User: The target is a lipocalin-like domain-containing protein.

Target sequence: MKKYLFLLLAMLPMLFVSCSSDDDETASLKGTTWVCPDEGEGVRTLVFNKTEFLYTLQSKEETESVKGTYTYNPPLITLTSKDPKTNKEETMTGSINKDKLSIGEIVYTKQ

Starting nanobody sequence: QVQLVETGGGLVQPGGSLRLSCTASGFSFRLFSMHWVRQAPGKGLEWLSGIYSKFLTTFYADSVKGRFTISRDNAKNTLYLQMNSLQPDDTAVYFCAKAPLGFLRGWTSYWGQGTQVTVSS

The predicted pose of the binder on its target:
Amino acid sequence: MKKYLFLLLAMLPMLFVSCSSDDDETASLKGTTWVCPDEGEGVRTLVFNKTEFLYTLQSKEETESVKGTYTYNPPLITLTSKDPKTNKEETMTGSINKDKLSIGEIVYTKQ
Amino acid sequence: QVQLVETGGGLVQPGGSLRLSCTASGFSFRLFSMHWVRQAPGKGLEWLSGIYSKFLTTFYADSVKGRFTISRDNAKNTLYLQMNSLQPDDTAVYFCAKAPLGFLRGWTSYWGQGTQVTVSS
């Protein structure tokens, strides 16, 4: 795992305390972090800035990351990512209900 | 290094069955959604089926629903596609694909070299 990504994840507990004002989630996702811990296999994290997301899957063997853009039309969130090798884009749609972000079969909890 | 190797294709008569296998290496297979796609002669990629990594939920395109069954064996790092009631329109090269983030369709960064399935009389 890259040290920069690890340090960013290690600092998340401090940000989680600051993000206790999660009643603003319906207006913007900027500055939020959402985590789905996966017991014994790996941890999935979504981090949002103003218009972009960073997905990270950290496992024992490797860390894999996907960057992309998002739009948020509550309760619907849409993630778009471009394959850097082919320039093709893929879009996934999920939903946010309070502190839960559901997309695919994975449910993330707002930190 | 990510490797996906498809096998099990061949020539079958209409109504026949085939079981495709995809052996994976170079990544933590059990953490990724896996998919089957195909490309018929002169056509683009068609997504067929997917299986999620955590609860093993399966998804199917309408064109294959009820005839194809996706499954995986994490102990063998292997993805399977059981294809029944094959018809000439199922003739294609079949690819397995690893999906980042669990994206369901189309735009995967990694797939194998494919295995040919030909359905003809």

All structures and binding changes here are computed predictions, not measurements.

For the first trial, numbering each chain sequentially, does the binder mutation F32Y enhance binding?

Reply: Yes, predicted binding is enhanced. In CDR1, F32 rests against target L57 and E64. Tyrosine keeps the L57 contact and adds hydrogen bonds to target E62 and E64, so its hydroxyl probably suits this acidic patch. The variant becomes the template, the design on which mutations are made and against which they are judged.

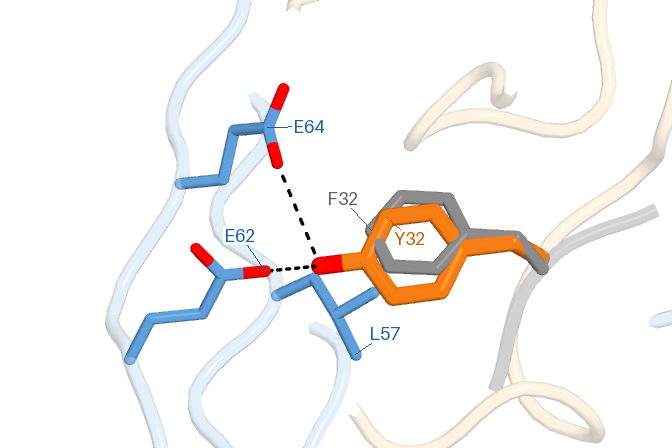
F32Y is shown with target L57, E62 and E64, with the old side chain gray, the new one orange and target residues blue. Each close-up shows one of several predicted models, with close polar atoms joined by dashes; some don't hold up in repeat predictions, and the text doesn't count them.

User: What is the expected outcome of L101R relative to the template?

Reply: Binding is likely to be greatly impaired. L101 in CDR3 sits against target F53, Y55 and V66, and with arginine the binder cannot be placed reliably. These hydrophobic strand residues probably offer a buried charge little compensation. L101 stays.

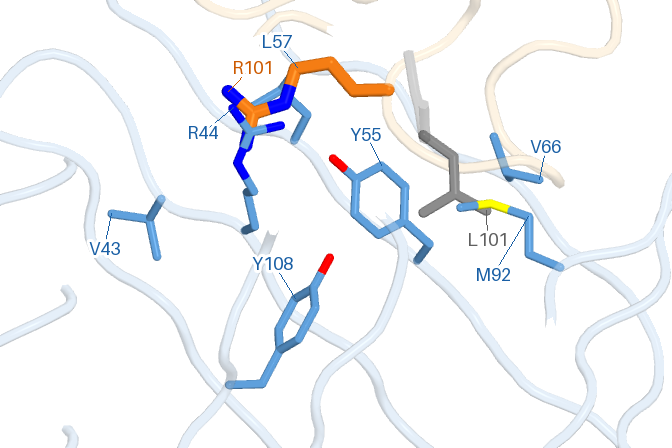
L101R is overlaid on the template's pose near target Y55, V66 and M92.

User: Which binds more tightly, the W107R variant or the template?

Reply: The template, by a wide predicted margin. W107 in CDR3 spreads across target S81, K82, D83, P84 and E90, while the variant has no dependable pose. Despite the nearby acids, a positive charge apparently cannot replace the broad ring, so W107 is kept.

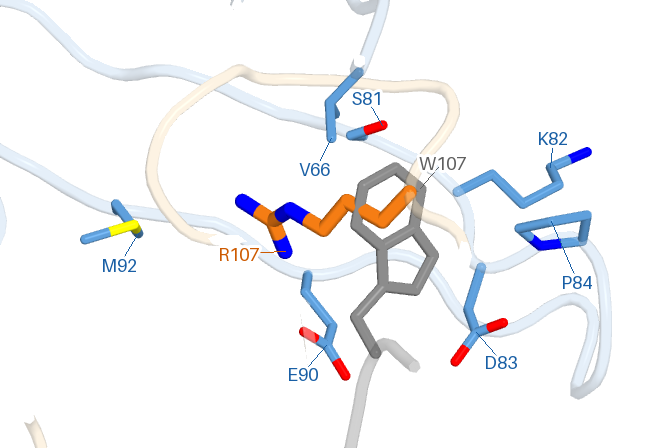
W107R is overlaid on the template's pose beside target S81, D83, P84 and E90.

User: Does S109W enhance binding?

Reply: No, predicted binding is sharply diminished. S109 in CDR3 hydrogen-bonds to target E64 and has a backbone hydrogen bond with target K85. Tryptophan leaves the complex uncertain, perhaps because it removes the hydroxyl and crowds a polar site. Serine remains.

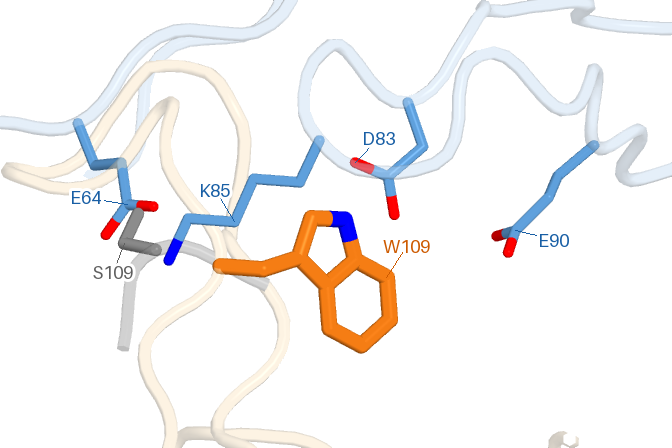
S109W is superimposed on the template's pose near target E64 and K85.

User: How is T108M expected to fare?

Reply: Binding is likely improved, and M108 joins the template. T108 in CDR3 only grazes target K85, and methionine has no consistent target contact. Elsewhere, binder Y32 gains packing against target E64, and binder W107 gains a hydrogen bond to target S81, so the benefit may be indirect.

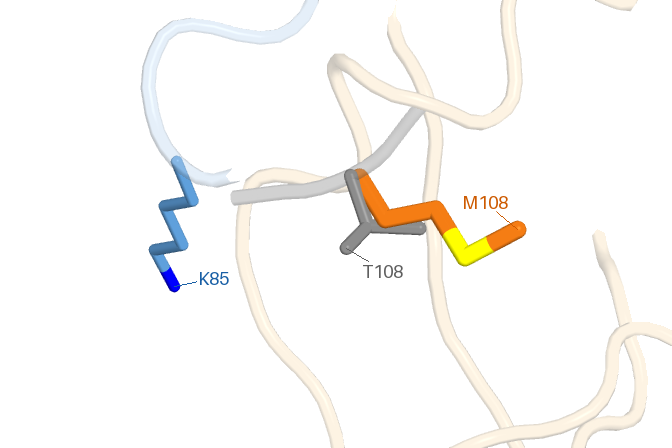
T108M is shown beside target K85.

User: Between the G106Y variant and the template, which binds more tightly?

Reply: Neither; they are predicted to be equivalent. In CDR3, glycine's backbone hydrogen bond to target E90 gives way to tyrosine packing against target D83, K88 and E90. Binder L31 picks up target G42, while binder W107 picks up target K82 and D83 but loses its bond to S81. The gains and losses may cancel, and G106 stays.

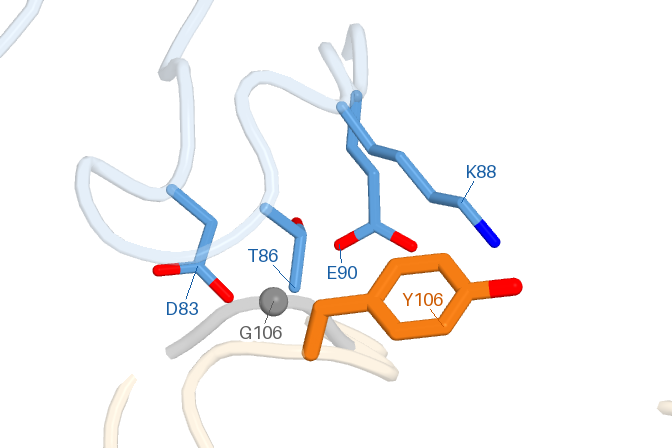
G106Y is shown with target D83, T86, K88 and E90.

User: Is binding enhanced by L101K?

Reply: No, it is predicted to fall steeply. Binder L101 lies against target Y55 and V66 in this template, and lysine yields no trustworthy arrangement. As with arginine, a charge seems poorly suited to this hydrophobic patch. Leucine is retained.

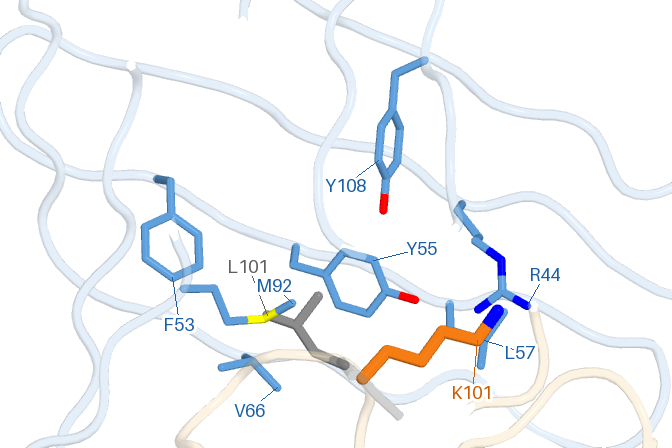
L101K is laid onto the template's pose near target F53, Y55 and V66.

User: What outcome is expected for F103L?

Reply: Binding is likely comparable to the template's. F103 in CDR3 leans on target T91 and M92, whereas the smaller leucine only brushes target E90 and M92. Binder Y32 gains a hydrogen bond to target E64, which might offset the lighter packing. The template keeps F103.

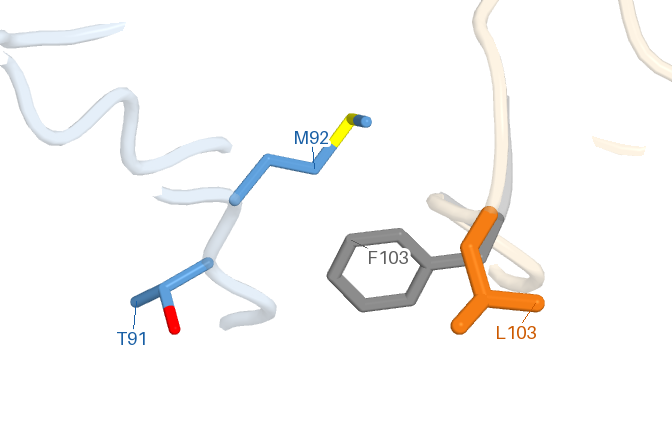
F103L is shown beside target T91 and M92.

User: Compare Y52L with the template: which binds more tightly?

Reply: The Y52L variant is predicted to, and it becomes the template. Y52 in CDR2 contacts target loop residues G104 and E105, while leucine touches only E105. Binder Y32 gains a hydrogen bond to target E64 and binder W107 gains contact with target D83, though binder R105 and G106 lose backbone bonds to target E90. A smaller side chain may let the binder settle more comfortably.

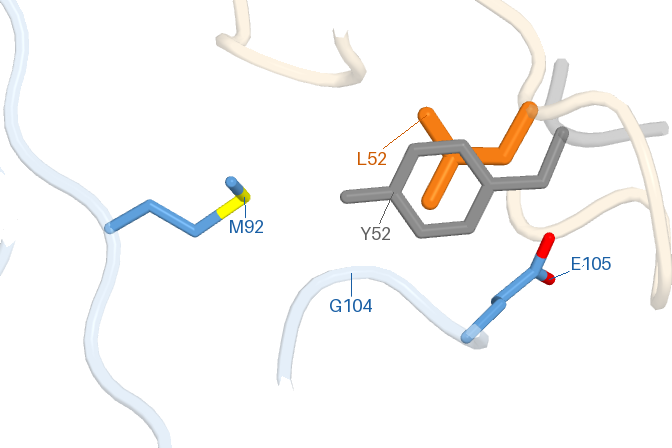
Y52L is shown with target M92, G104 and E105.

User: Does L52F enhance binding?

Reply: No, modelled binding is diminished. Phenylalanine reaches target G104 as well as E105, as tyrosine does, and binder L101 loses contact with target M92. This suggests that the ring's bulk is a drawback even without the hydroxyl. L52 stays.

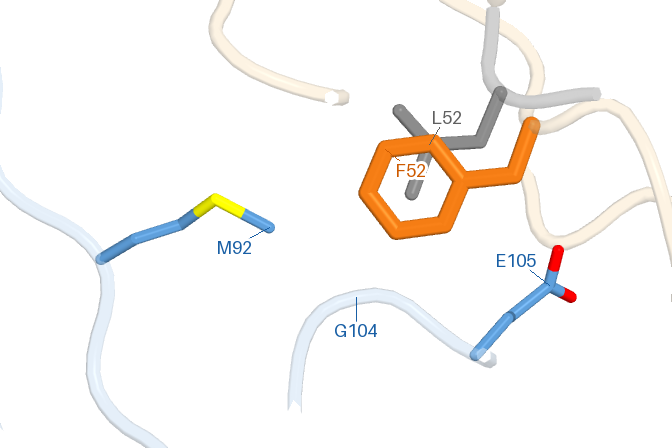
L52F is shown near target M92, G104 and E105.

User: What is the expected outcome of T57R+L104V?

Reply: Binding is likely improved, and both mutations are carried forward. T57 in CDR2 makes backbone and side-chain hydrogen bonds to target E105, which arginine merely skims. L104 in CDR3 scarcely reaches target E90, and valine has no lasting contact.

Binder K54 trades a backbone bond to target E105 for packing against target I106. Binder F103 loses contact with target L79, and binder R105 loses its salt bridge to target E90. These changes, mostly losses, do not explain the improvement, and neither mutation can be credited alone.

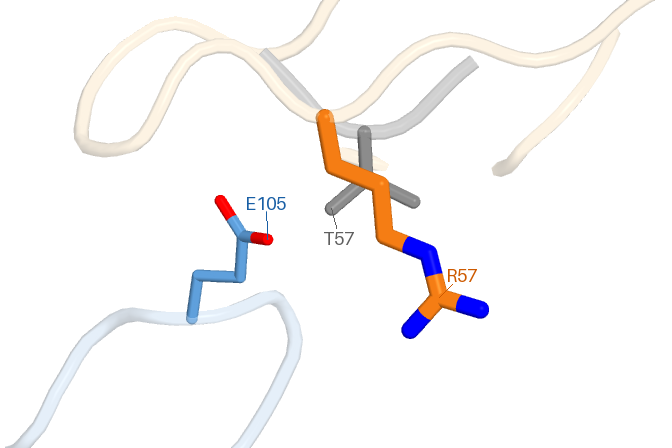
T57R is shown beside target E105.

User: Which is the tighter binder, the F55K variant or the template?

Reply: The template is predicted to be far tighter, and it is kept. F55 in CDR2 lies against target E105 and forms a backbone hydrogen bond with it. Lysine could in principle pair with that glutamate, yet no convincing complex emerges, suggesting that the ring's packing matters more than an opposite charge.

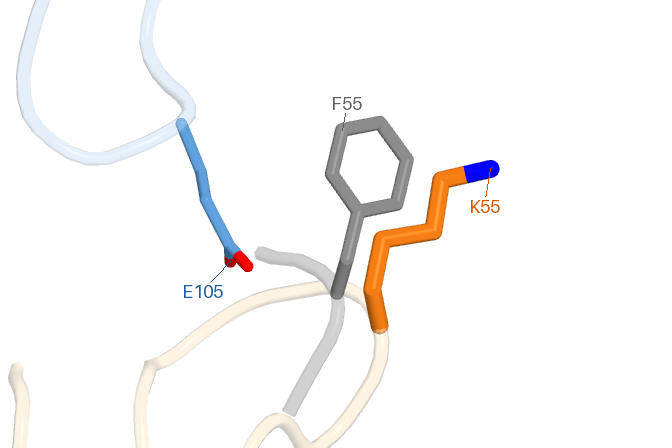
F55K is overlaid on the template's pose beside target E105.

User: Is binding enhanced by F27Y+L52Q?

Reply: No, predicted binding is much diminished, and neither mutation is kept. F27 in CDR1 lightly touches target E61 and E62, and binder L52 rests on target E105. The variant's placement is uncertain. Polar glutamine may be a poor substitute for leucine, but this trial cannot separate the two mutations.

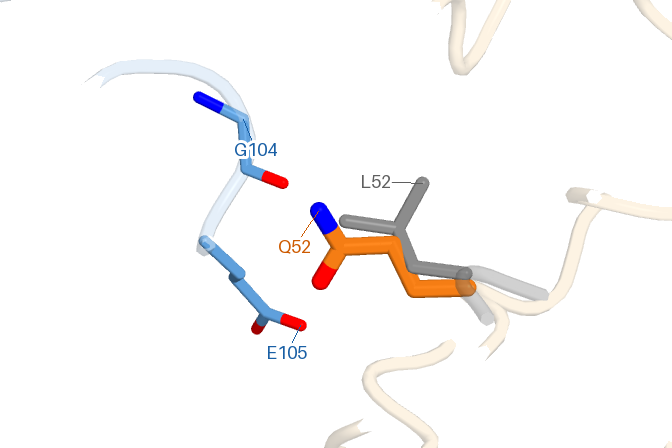
L52Q is laid onto the template's pose near target G104 and E105.

User: How is R30L+L101V expected to fare against the template?

Reply: Binding is likely to be severely impaired, so the template stands. R30 in CDR1 forms salt bridges with target E39 and E41, while binder L101 nestles against target Y55, V66 and M92. The variant has no reliable pose. Leucine removes a charge and valine shortens a hydrophobic side chain, and either or both could be responsible.

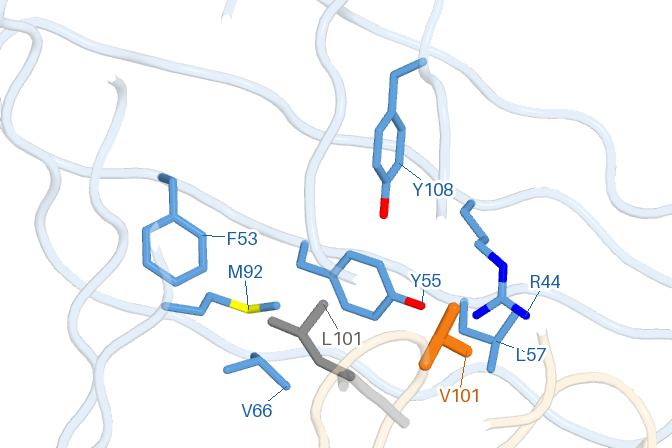
L101V is superimposed on the template's pose near target Y55, V66 and M92.

User: Compare W107S+S109D with the template: which binds more tightly?

Reply: The template, by a large computed margin. Binder W107 covers target V66, S81, D83 and P84, with a hydrogen bond to S81 and a backbone bond to D83. Binder S109 hydrogen-bonds to target E64. The variant cannot be positioned with confidence. Losing the ring and putting an acid beside target E64 may both hurt, though their shares are unknown. Both mutations are dropped.

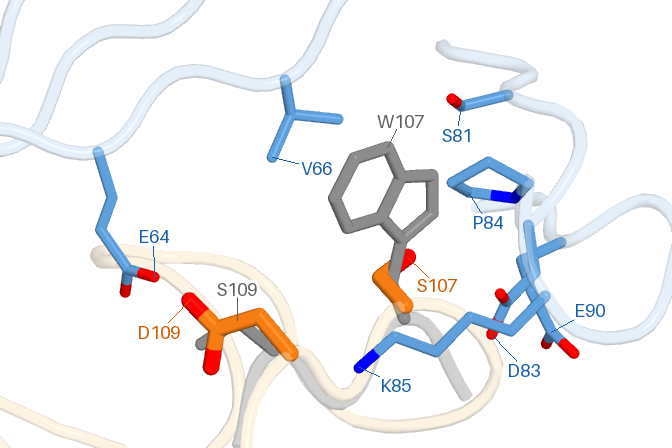
W107S+S109D is overlaid on the template's pose with target E64, V66, S81, D83 and P84.

User: Does F103L enhance binding on the present template?

Reply: No, predicted binding is greatly diminished. Binder F103 now contacts target S81, E90, T91 and M92, and leucine retains only E90 and M92. The same mutation is about neutral before Y52L and T57R+L104V enter the template, so the ring seems to matter more where it is more widely engaged. F103 stays.

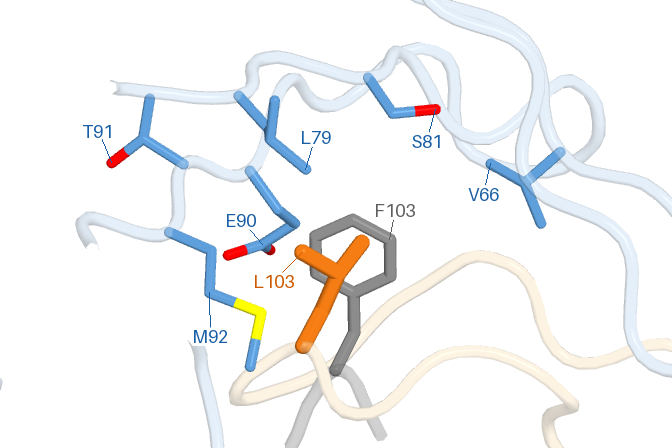
F103L is shown with target S81, E90, T91 and M92.

User: What is the expected outcome of L52Y?

Reply: Binding is likely to be heavily impaired, and leucine remains. Tyrosine adds target G104 to the E105 contact, and binder S53 and K54 gain hydrogen bonds to target E105. These additions do not account for the loss, but the result agrees with the other aromatic comparisons at binder position 52, where a ring may fit awkwardly against the target loop.

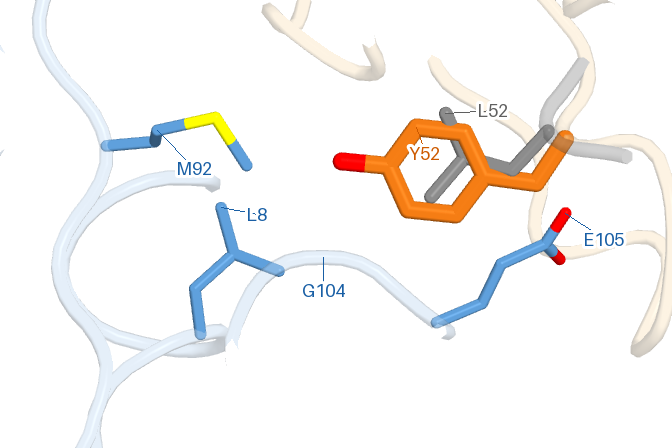
L52Y is shown near target M92, G104 and E105, with the template laid onto the variant's pose.

User: Which design ranks highest overall, and what does this target want from a binder?

Reply: The design carrying F32Y+Y52L+T57R+L104V+T108M ranks highest. It is predicted to bind far better than the start, with a confidently modelled interface.

Final sequence: QVQLVETGGGLVQPGGSLRLSCTASGFSFRLYSMHWVRQAPGKGLEWLSGILSKFLRTFYADSVKGRFTISRDNAKNTLYLQMNSLQPDDTAVYFCAKAPLGFVRGWMSYWGQGTQVTVSS

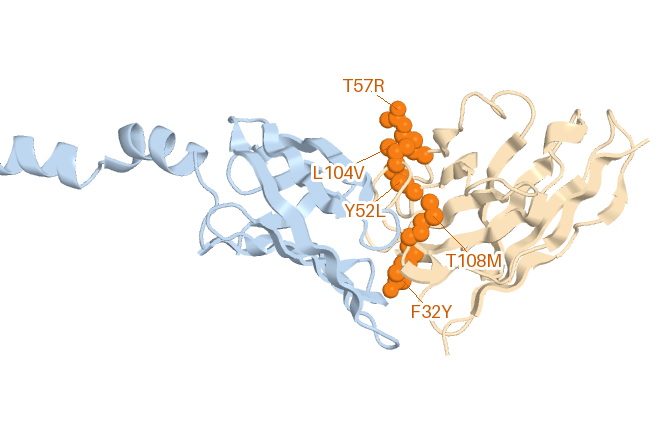
The final complex is shown with the target pale blue, the binder pale orange and side chains that differ from the start as orange spheres.

The predictions favor a CDR3 that lays hydrophobic side chains across the target's strands. Binder L101 meets target Y55, V66 and M92, binder F103 meets target S81 and E90 through M92, and binder W107 covers target V66, S81, D83 and P84.

Around that core, they favor polar partners for the target's acids, most clearly binder Y32 bonding to target E62. Binder R30 also pairs with target E39 and E41, binder K98 with target E62 and E64, and the small binder S109 with target E64. Against target E105, they favor leucine at binder position 52 and phenylalanine at 55. Binder M108 and the R57 and V104 pair are preferred too, despite little direct contact.

On the binder, the predictions argue against a positive charge at 55, 101 or 107, an aromatic ring at 52, a bulky side chain at 109 and, in the final setting, shrinking F103 to leucine.